The starting design is a nanobody set against a nucleotidyltransferase domain-containing protein from a Candidatus Pacearchaeota archaeon. Its structures are computed, and the effect of each sequence change is judged from how a prediction model rates the interface, with nothing measured.

Target: MSKKIPNIEKILDFKEFLDDIVLVTGSYANNKQTSKSDIDLVIITKEDPFKKQKLIDNLTSLFLPKFHPIVISYKDFIEMLLDTKENYGKEIFKNRLLFRNSRRYYELIKEAVKNGFRG

Starting nanobody: QVQLVESGGGLVQAGGSLRLSCAASGFTFNIIYLYWYRQAPGKEREWVAAIIIFSGYTEYADSVKGRFTISRDNAKNTVYLQMNSLKPEDTAVYYCYVRTFREYWGQGTQVTVSA

Here is the predicted structure of the unmutated complex.
């Protein structure tokens, strides 16, 4: 997919996120963005999500359009997929644009399916 | 409309305990992160504790480890901060902060610990 997300390359070039899944959800992922739309960024990580959240907040704090980043651990993402209630993990599954480590993303989906996730 | 309502603050003597609550309403999806911050007069707001709502994983600032415990009641969309062995330096306005793709702050609740 050749879709451009403003400033995404600055996040992808930041070495602290090289081993993380990087994706966008929301209006930019489904082509419904306007000039006033913010960018919903998701980082899915094996590492400490609290530390990574601080890093991405600092990196993106002055970007235009505004980013709304959220960092989720692998375990929490799988638990969200398996939960019975609607949640952000299921929204990400329905509407995502992957930028880094897509193989690892689909490995997490496969693990969730093995444990009962049906989409 | 999104609302965060802190409660449970008050005046307590050193060595005492308080339990703060943060009740969340108006969110379309479940909350991902909830944090407690505090701000003493003339100081910067500082992080105290955090919980990941789905896993129940918690983290604490070094200054409160062993004394404070964060917990959740997901059925009530409420998070608690149990504060034991309170010290005068714990005196502050305590804020809950909720993280989804957006950031939400509560109005704060005053905790005053007298010597």
């Amino acid at each position: 997919m050749s879709k451009k997300i403003p400033n995404i390359e600055k996040i992808l070039d930041f070495k602290e996120f090289l081993d993380d899944i990087v994706l966008v959800t929301g209006s930019y992922a489904n082509n419904k963005q306007t000039s006033k739309s913010d960018i919903d960024l998701v980082i899915i990580t094996k590492e400490d999500p609290f530390k990574k959240q601080k890093l991405i907040d600092n990196l993106t704090s002055l970007f235009l359009p505004k980013f709304h980043p959220i960092v989720i651990s692998y375990k929490d993402f799988i638990e969200m997929l398996l939960d019975t209630k609607e949640n952000y993990g299921k929204e990400i599954f329905k509407n995502r644009l992957l930028f880094r480590n897509s193989r690892r993303y689909y490995e997490l989906i496969k693990e969730a399916v093995k444990n009962g996730f049906r989409g | 409309q999104v609302q965060l309502v802190e409660s449970g603050g008050g005046l307590v003597q050193a060595g005492g305990s308080l339990r703060l609550s943060c009740a969340a309403s108006g969110f379309t999806f479940n909350i991902i992160y909830l944090y407690w911050y505090r701000q003493a007069p003339g100081k910067e707001r500082e992080w105290v504790a955090a919980i990941i709502i789905f896993s129940g994983y918690t983290e604490y600032a070094d200054s409160v480890k062993g004394r404070f415990t964060i917990s959740r009641d997901n059925a009530k969309n409420t998070v608690y901060l149990q504060m034991n062995s309170l010290k005068p330096e714990d005196t502050a306005v305590y804020y809950c902060y909720v993280r989804t793709f957006r950031e939400y702050w509560g109005q704060g609740t005053q905790v005053t610990v007298s010597a």

Numbering runs sequentially along each chain and follows no antibody scheme. In CDR1, F29 and I32 lie against the target's Y88, while Y33 packs on its F50, I70 and V71 and hydrogen-bonds to the V71 backbone. CDR2 crowds around the target's helical F50 and reaches its D76 and M80. In CDR3, R99 and R102 form salt bridges with the target's D57 and D40, and F101 rests on the target's strands.

## Candidate 1: R99Y

R99Y gives a large predicted loss against the starting design. The CDR3 arginine pairs with the target's D57 and hydrogen-bonds to its P69 backbone; with tyrosine, the model finds no reliable pose. Losing the positive charge is a plausible cause.

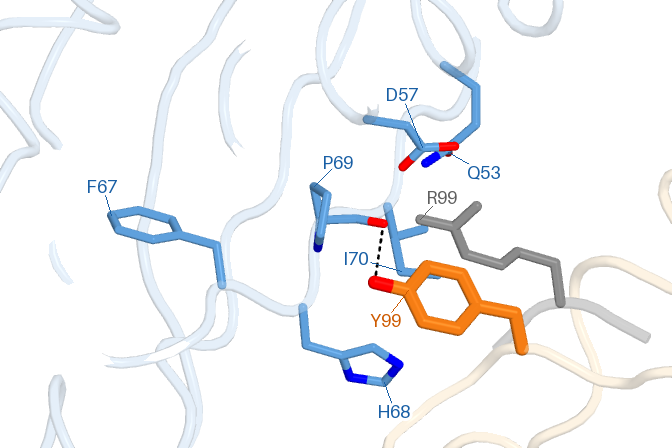
R99Y beside the target's Q53, D57 and P69, with the old side chain gray, the new one orange and target residues blue. In every panel, a dashed line is a polar contact in that particular model; the text counts only contacts that most of the models share.

## Candidate 2: I32N

With I32N in CDR1, computed binding goes down. Isoleucine packs on the target's I70, M80 and Y88, and asparagine keeps only the last two. A polar amide probably suits this greasy patch poorly, even though the binder's R102 gains a hydrogen bond to the target's H68.

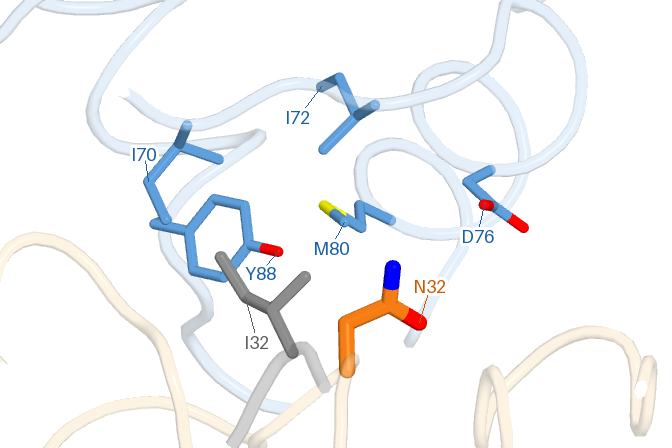
I32N with the target's I70, M80 and Y88.

## Candidate 3: Y35L

Y35L leaves predicted affinity about the same. Leucine gives up this CDR1 tyrosine's packing on the target's F50, while the binder's Y33 picks up the target's Q53. The lost contact seems either minor or compensated.

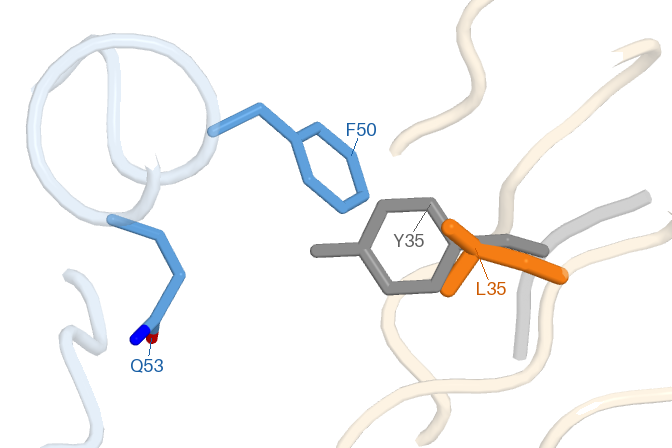
Y35L near the target's F50 and Q53.

## Candidate 4: Y35F

Y35F also scores level with the starting design. Despite keeping the ring, phenylalanine makes no lasting contact with the target, and the binder's Y33 again gains the target's Q53. Neither hydroxyl nor ring appears necessary here.

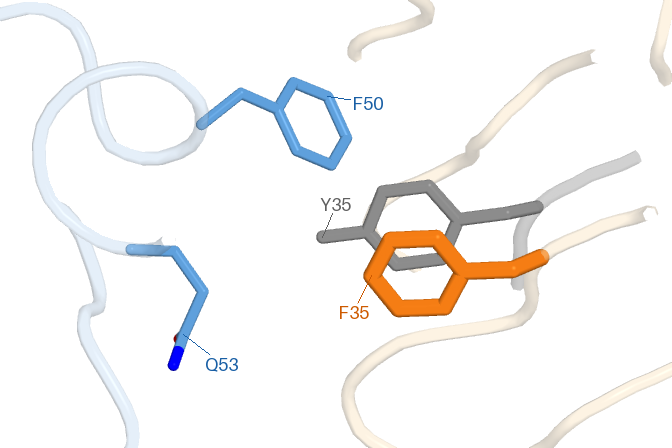
Y35F near the target's F50 and Q53.

## Candidate 5: R99F

The R99F candidate is less likely to bind, by the model. Phenylalanine cannot reproduce arginine's bonds to the target's D57 and P69, and the pose becomes uncertain. As with tyrosine, a neutral ring seems a poor partner for the aspartate.

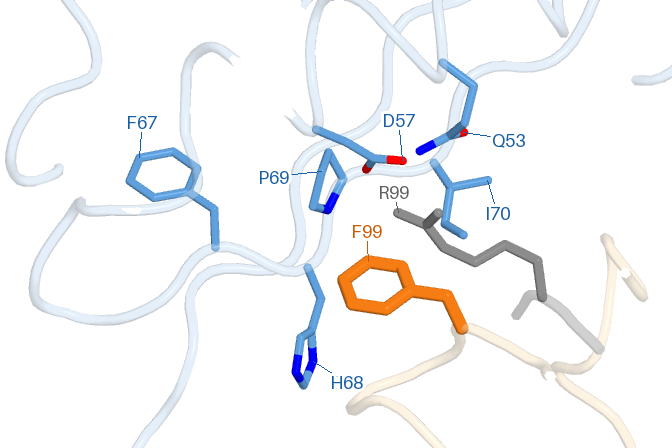
R99F with the target's Q53, D57 and P69.

## Candidate 6: Y33D

Predicted affinity decreases sharply with Y33D. Tyrosine spans the target's F50, I70 and V71 and bonds to the V71 backbone, whereas aspartate yields no dependable pose. A short, charged side chain presumably cannot fill that largely nonpolar space.

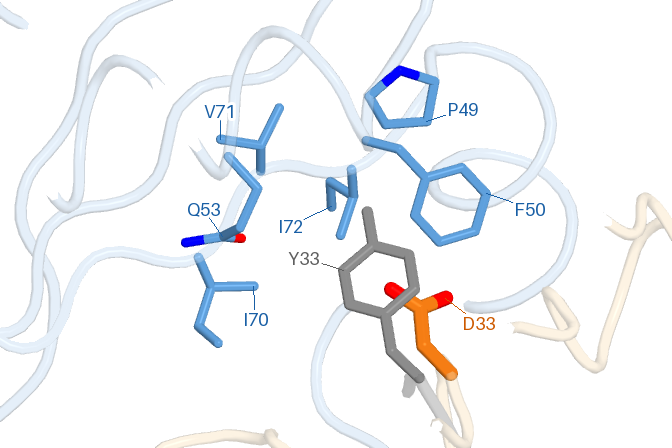
Y33D among the target's F50, I70 and V71.

## Candidate 7: I31P

I31P brings a predicted gain and becomes the best design so far. Neither residue touches the target consistently, so contacts do not explain the result. Proline restricts the backbone and may steady CDR1 in a useful shape.

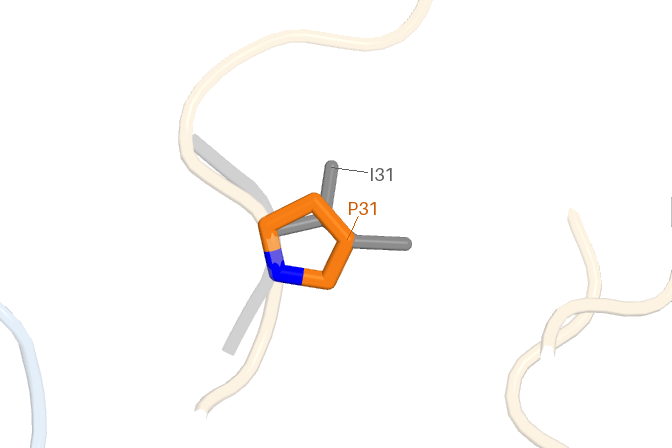
I31P, with no target residue close enough to be drawn.

## Candidate 8: F101H

Added to the I31P design, F101H makes little difference to computed binding and is not kept. In CDR3, phenylalanine packs on the target's T25, D40, V42, H68, I70 and Y88 and makes a backbone hydrogen bond to H68; histidine retains only Y88. Elsewhere, the binder's R99 gains the target's I70, while its F29 and T100 lose the target's E86 and Y88, respectively. The contacts do not explain why shedding so much costs so little.

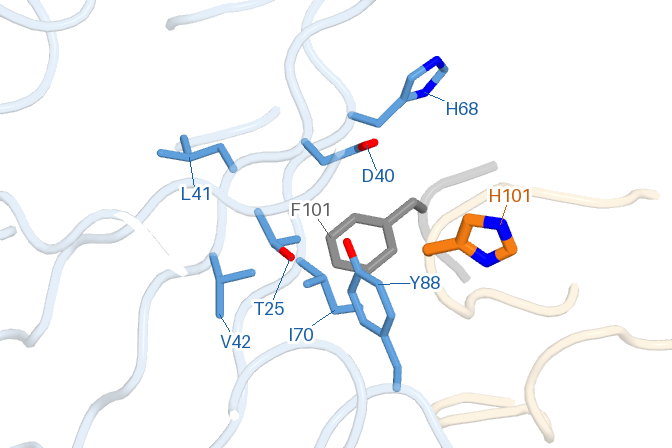
F101H with the target's T25, D40, V42, H68, I70 and Y88.

## Candidate 9: Y57A

Y57A scores above the best design so far and is carried forward with I31P. This CDR2 tyrosine packs on the target's F50, which alanine only grazes, and the binder's Y35 loses F50 too. In exchange, the binder's Y33 gains the target's Q53, I52 gains its P49, and E59 forms a salt bridge with its K54. Removing the bulky ring may let the neighbors settle against this helix.

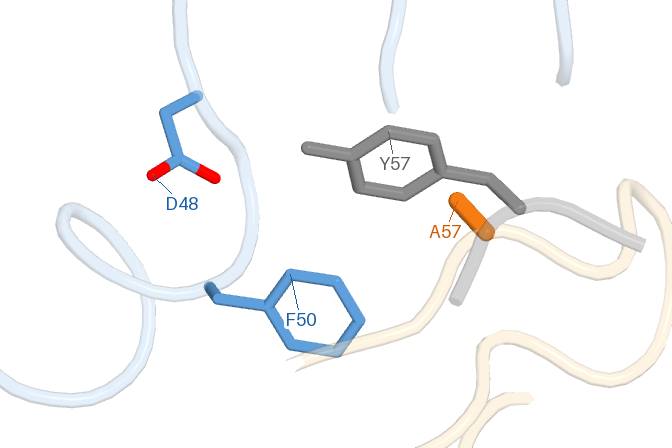
Y57A beside the target's D48 and F50.

## Candidate 10: R99P

On the I31P/Y57A design, R99P produces a predicted loss. Proline merely brushes the target's I70, without arginine's salt bridge or hydrogen bond. The binder's T100 also loses the target's Y88, and F101 loses its V42 and I70, suggesting that CDR3 shifts as well as losing a charge.

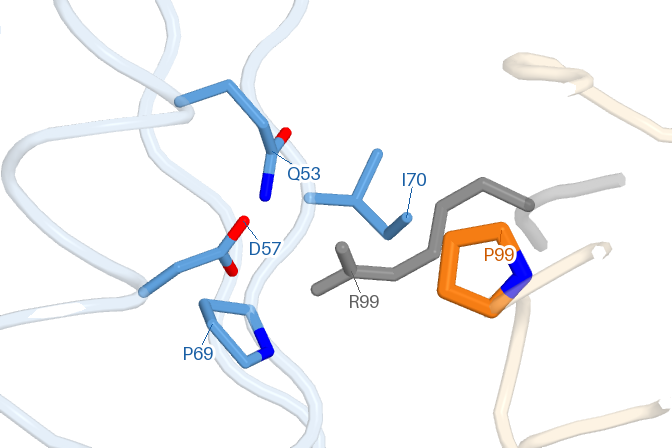
R99P with the target's D57, P69 and I70.

## Candidate 11: R99K

Predicted affinity increases with R99K, making I31P/Y57A/R99K the best design so far. Lysine drops the hydrogen bond to the target's P69 but keeps the D57 salt bridge and packs on Q53 and I70. Given the three neutral replacements, charge looks like the main requirement, and lysine's slimmer chain may fit the space better.

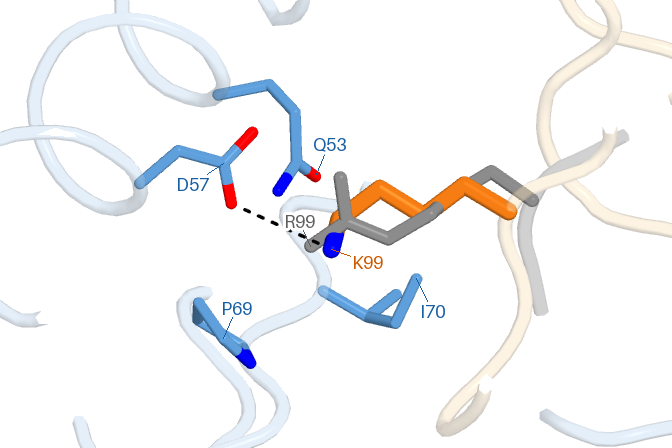
R99K with the target's Q53, D57, P69 and I70.

## Candidate 12: I32A

I32A scores below that triple variant. Alanine loses isoleucine's packing on the target's I70 and Y88. Although the binder's P31 now meets Y88, its F29 comes away from the target's E86, N87 and Y88. Together with the asparagine result, this suggests that position 32 needs hydrophobic bulk.

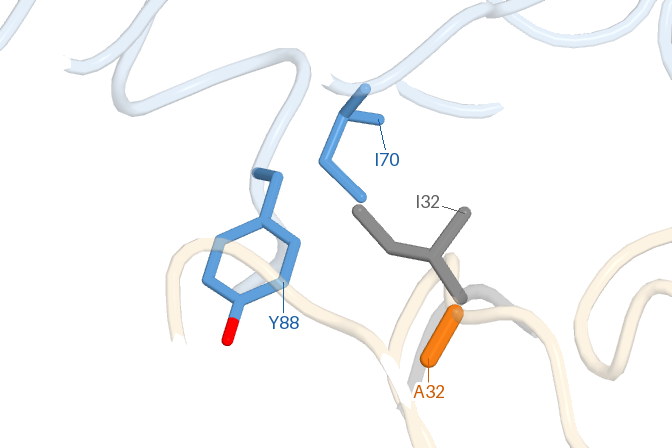
I32A with the target's I70 and Y88.

## Candidate 13: A57Y

Computed binding goes down when A57Y restores the original tyrosine. In this background alanine packs on the target's F50, while the ring hardly reaches it. The binder's K99 gains a hydrogen bond to the target's P69 backbone, but Y33 loses one to the P49 backbone. The small residue is thus favored with either arginine or lysine at position 99.

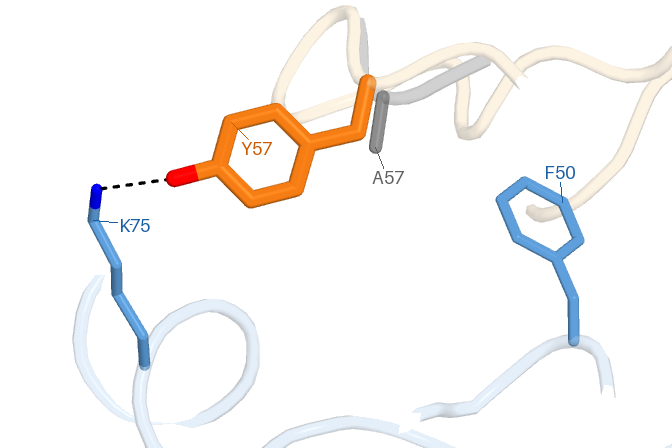
A57Y near the target's F50 and K75.

## Candidate 14: N30L

N30L has no clear effect on predicted affinity and is left behind. Both side chains only skim the target's Y88, so this CDR1 position is probably too peripheral for added hydrophobicity to matter.

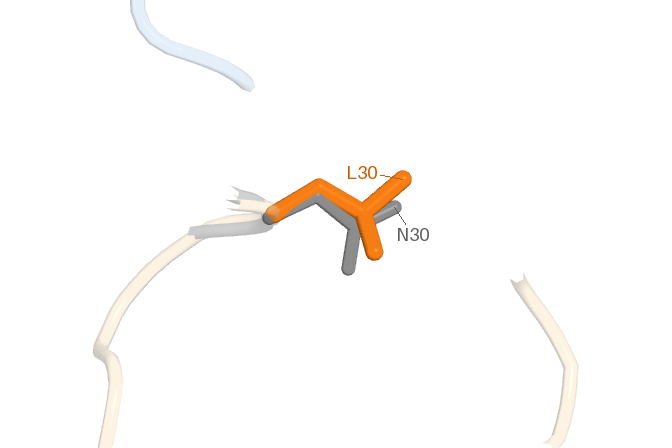
N30L, with no target residue near enough to be drawn.

## Candidate 15: I52T

By the model, I52T makes the nanobody less likely to bind. In CDR2, isoleucine packs on the target's P49 and F50; threonine keeps F50 but trades P49 for D76. The binder's Y33 loses its bond to the target's P49 and its packing on Q53. New contacts from the binder's I32, Y33 and F54 to the target's M80, I70 and N87, respectively, do not compensate. Isoleucine may help seat Y33 against the helix.

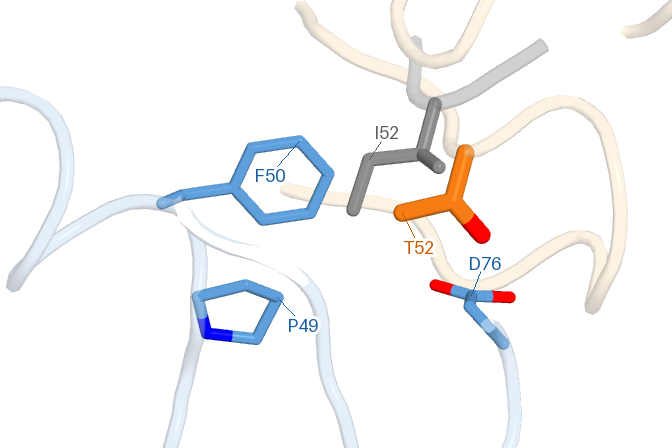
I52T with the target's P49, F50 and D76.

## Candidate 16: Y33L

Y33L causes a steep predicted loss. In the best design so far, this tyrosine hydrogen-bonds to the backbones of the target's P49 and V71 and packs on F50 and Q53. Leucine keeps only Q53, so hydrophobicity alone appears insufficient.

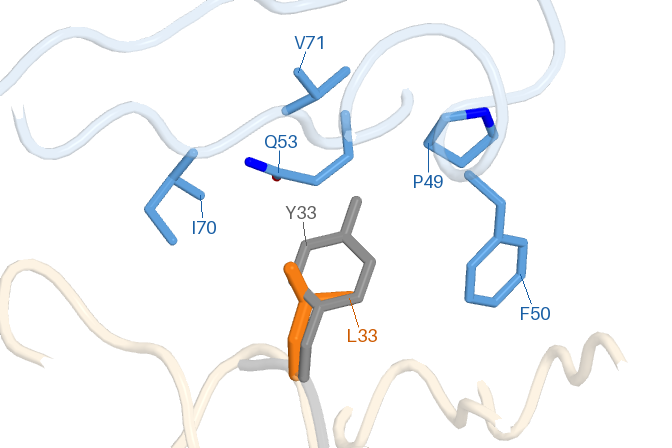
Y33L with the target's P49, F50, Q53 and V71.

## Candidate 17: Y33V

Y33V scores far below the best design so far. Valine makes neither hydrogen bond and has only glancing contact with the target's F50. The binder's I52 and F54 lose the target's P49 and E79, while its I32 and F54 gain the target's M80 and N87. All three replacements remove both ring and hydroxyl, so the separate roles of those groups remain unresolved.

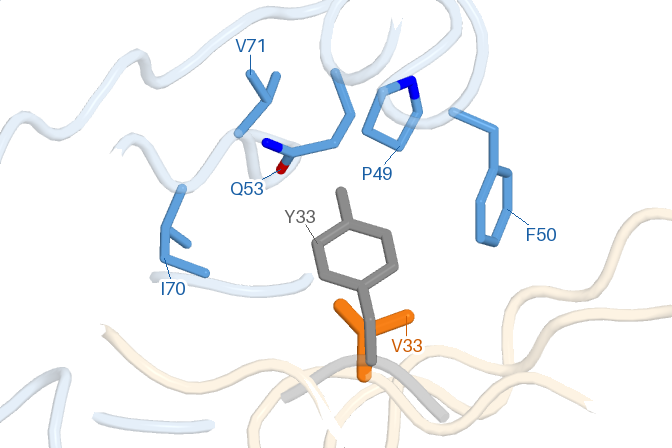
Y33V with the target's P49, F50, Q53 and V71.

## What the predictions favor

The best design overall carries I31P/Y57A/R99K. It is far more likely to bind than the starting design, by the model, and its interface is predicted with confidence.

Final nanobody: QVQLVESGGGLVQAGGSLRLSCAASGFTFNPIYLYWYRQAPGKEREWVAAIIIFSGATEYADSVKGRFTISRDNAKNTVYLQMNSLKPEDTAVYYCYVKTFREYWGQGTQVTVSA

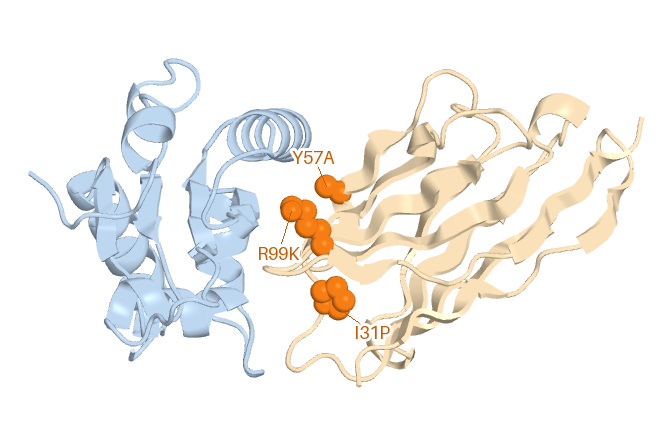
The final complex, with the target pale blue, the binder pale orange and the substituted side chains as orange spheres.

The predictions favor a tyrosine at binder position 33, bonded to the target's P49 and V71 backbones, and a positive charge at 99, preferably lysine, facing the target's D57. They favor sizable hydrophobic side chains at 32, against the target's I70 and Y88, and at 52, against its P49 and F50. Alanine at 57 and proline at 31 improve computed binding, perhaps indirectly.

Binder positions 30, 35 and 101 tolerate the substitutions tried, despite F101's extensive packing. The binder's F29, F54, S55 and R102 also contact the target but remain untested. The changes to avoid, by the model, are shorter nonaromatic residues at 33, neutral ones at 99, smaller or polar ones at 32 and 52, and a bulky tyrosine at 57.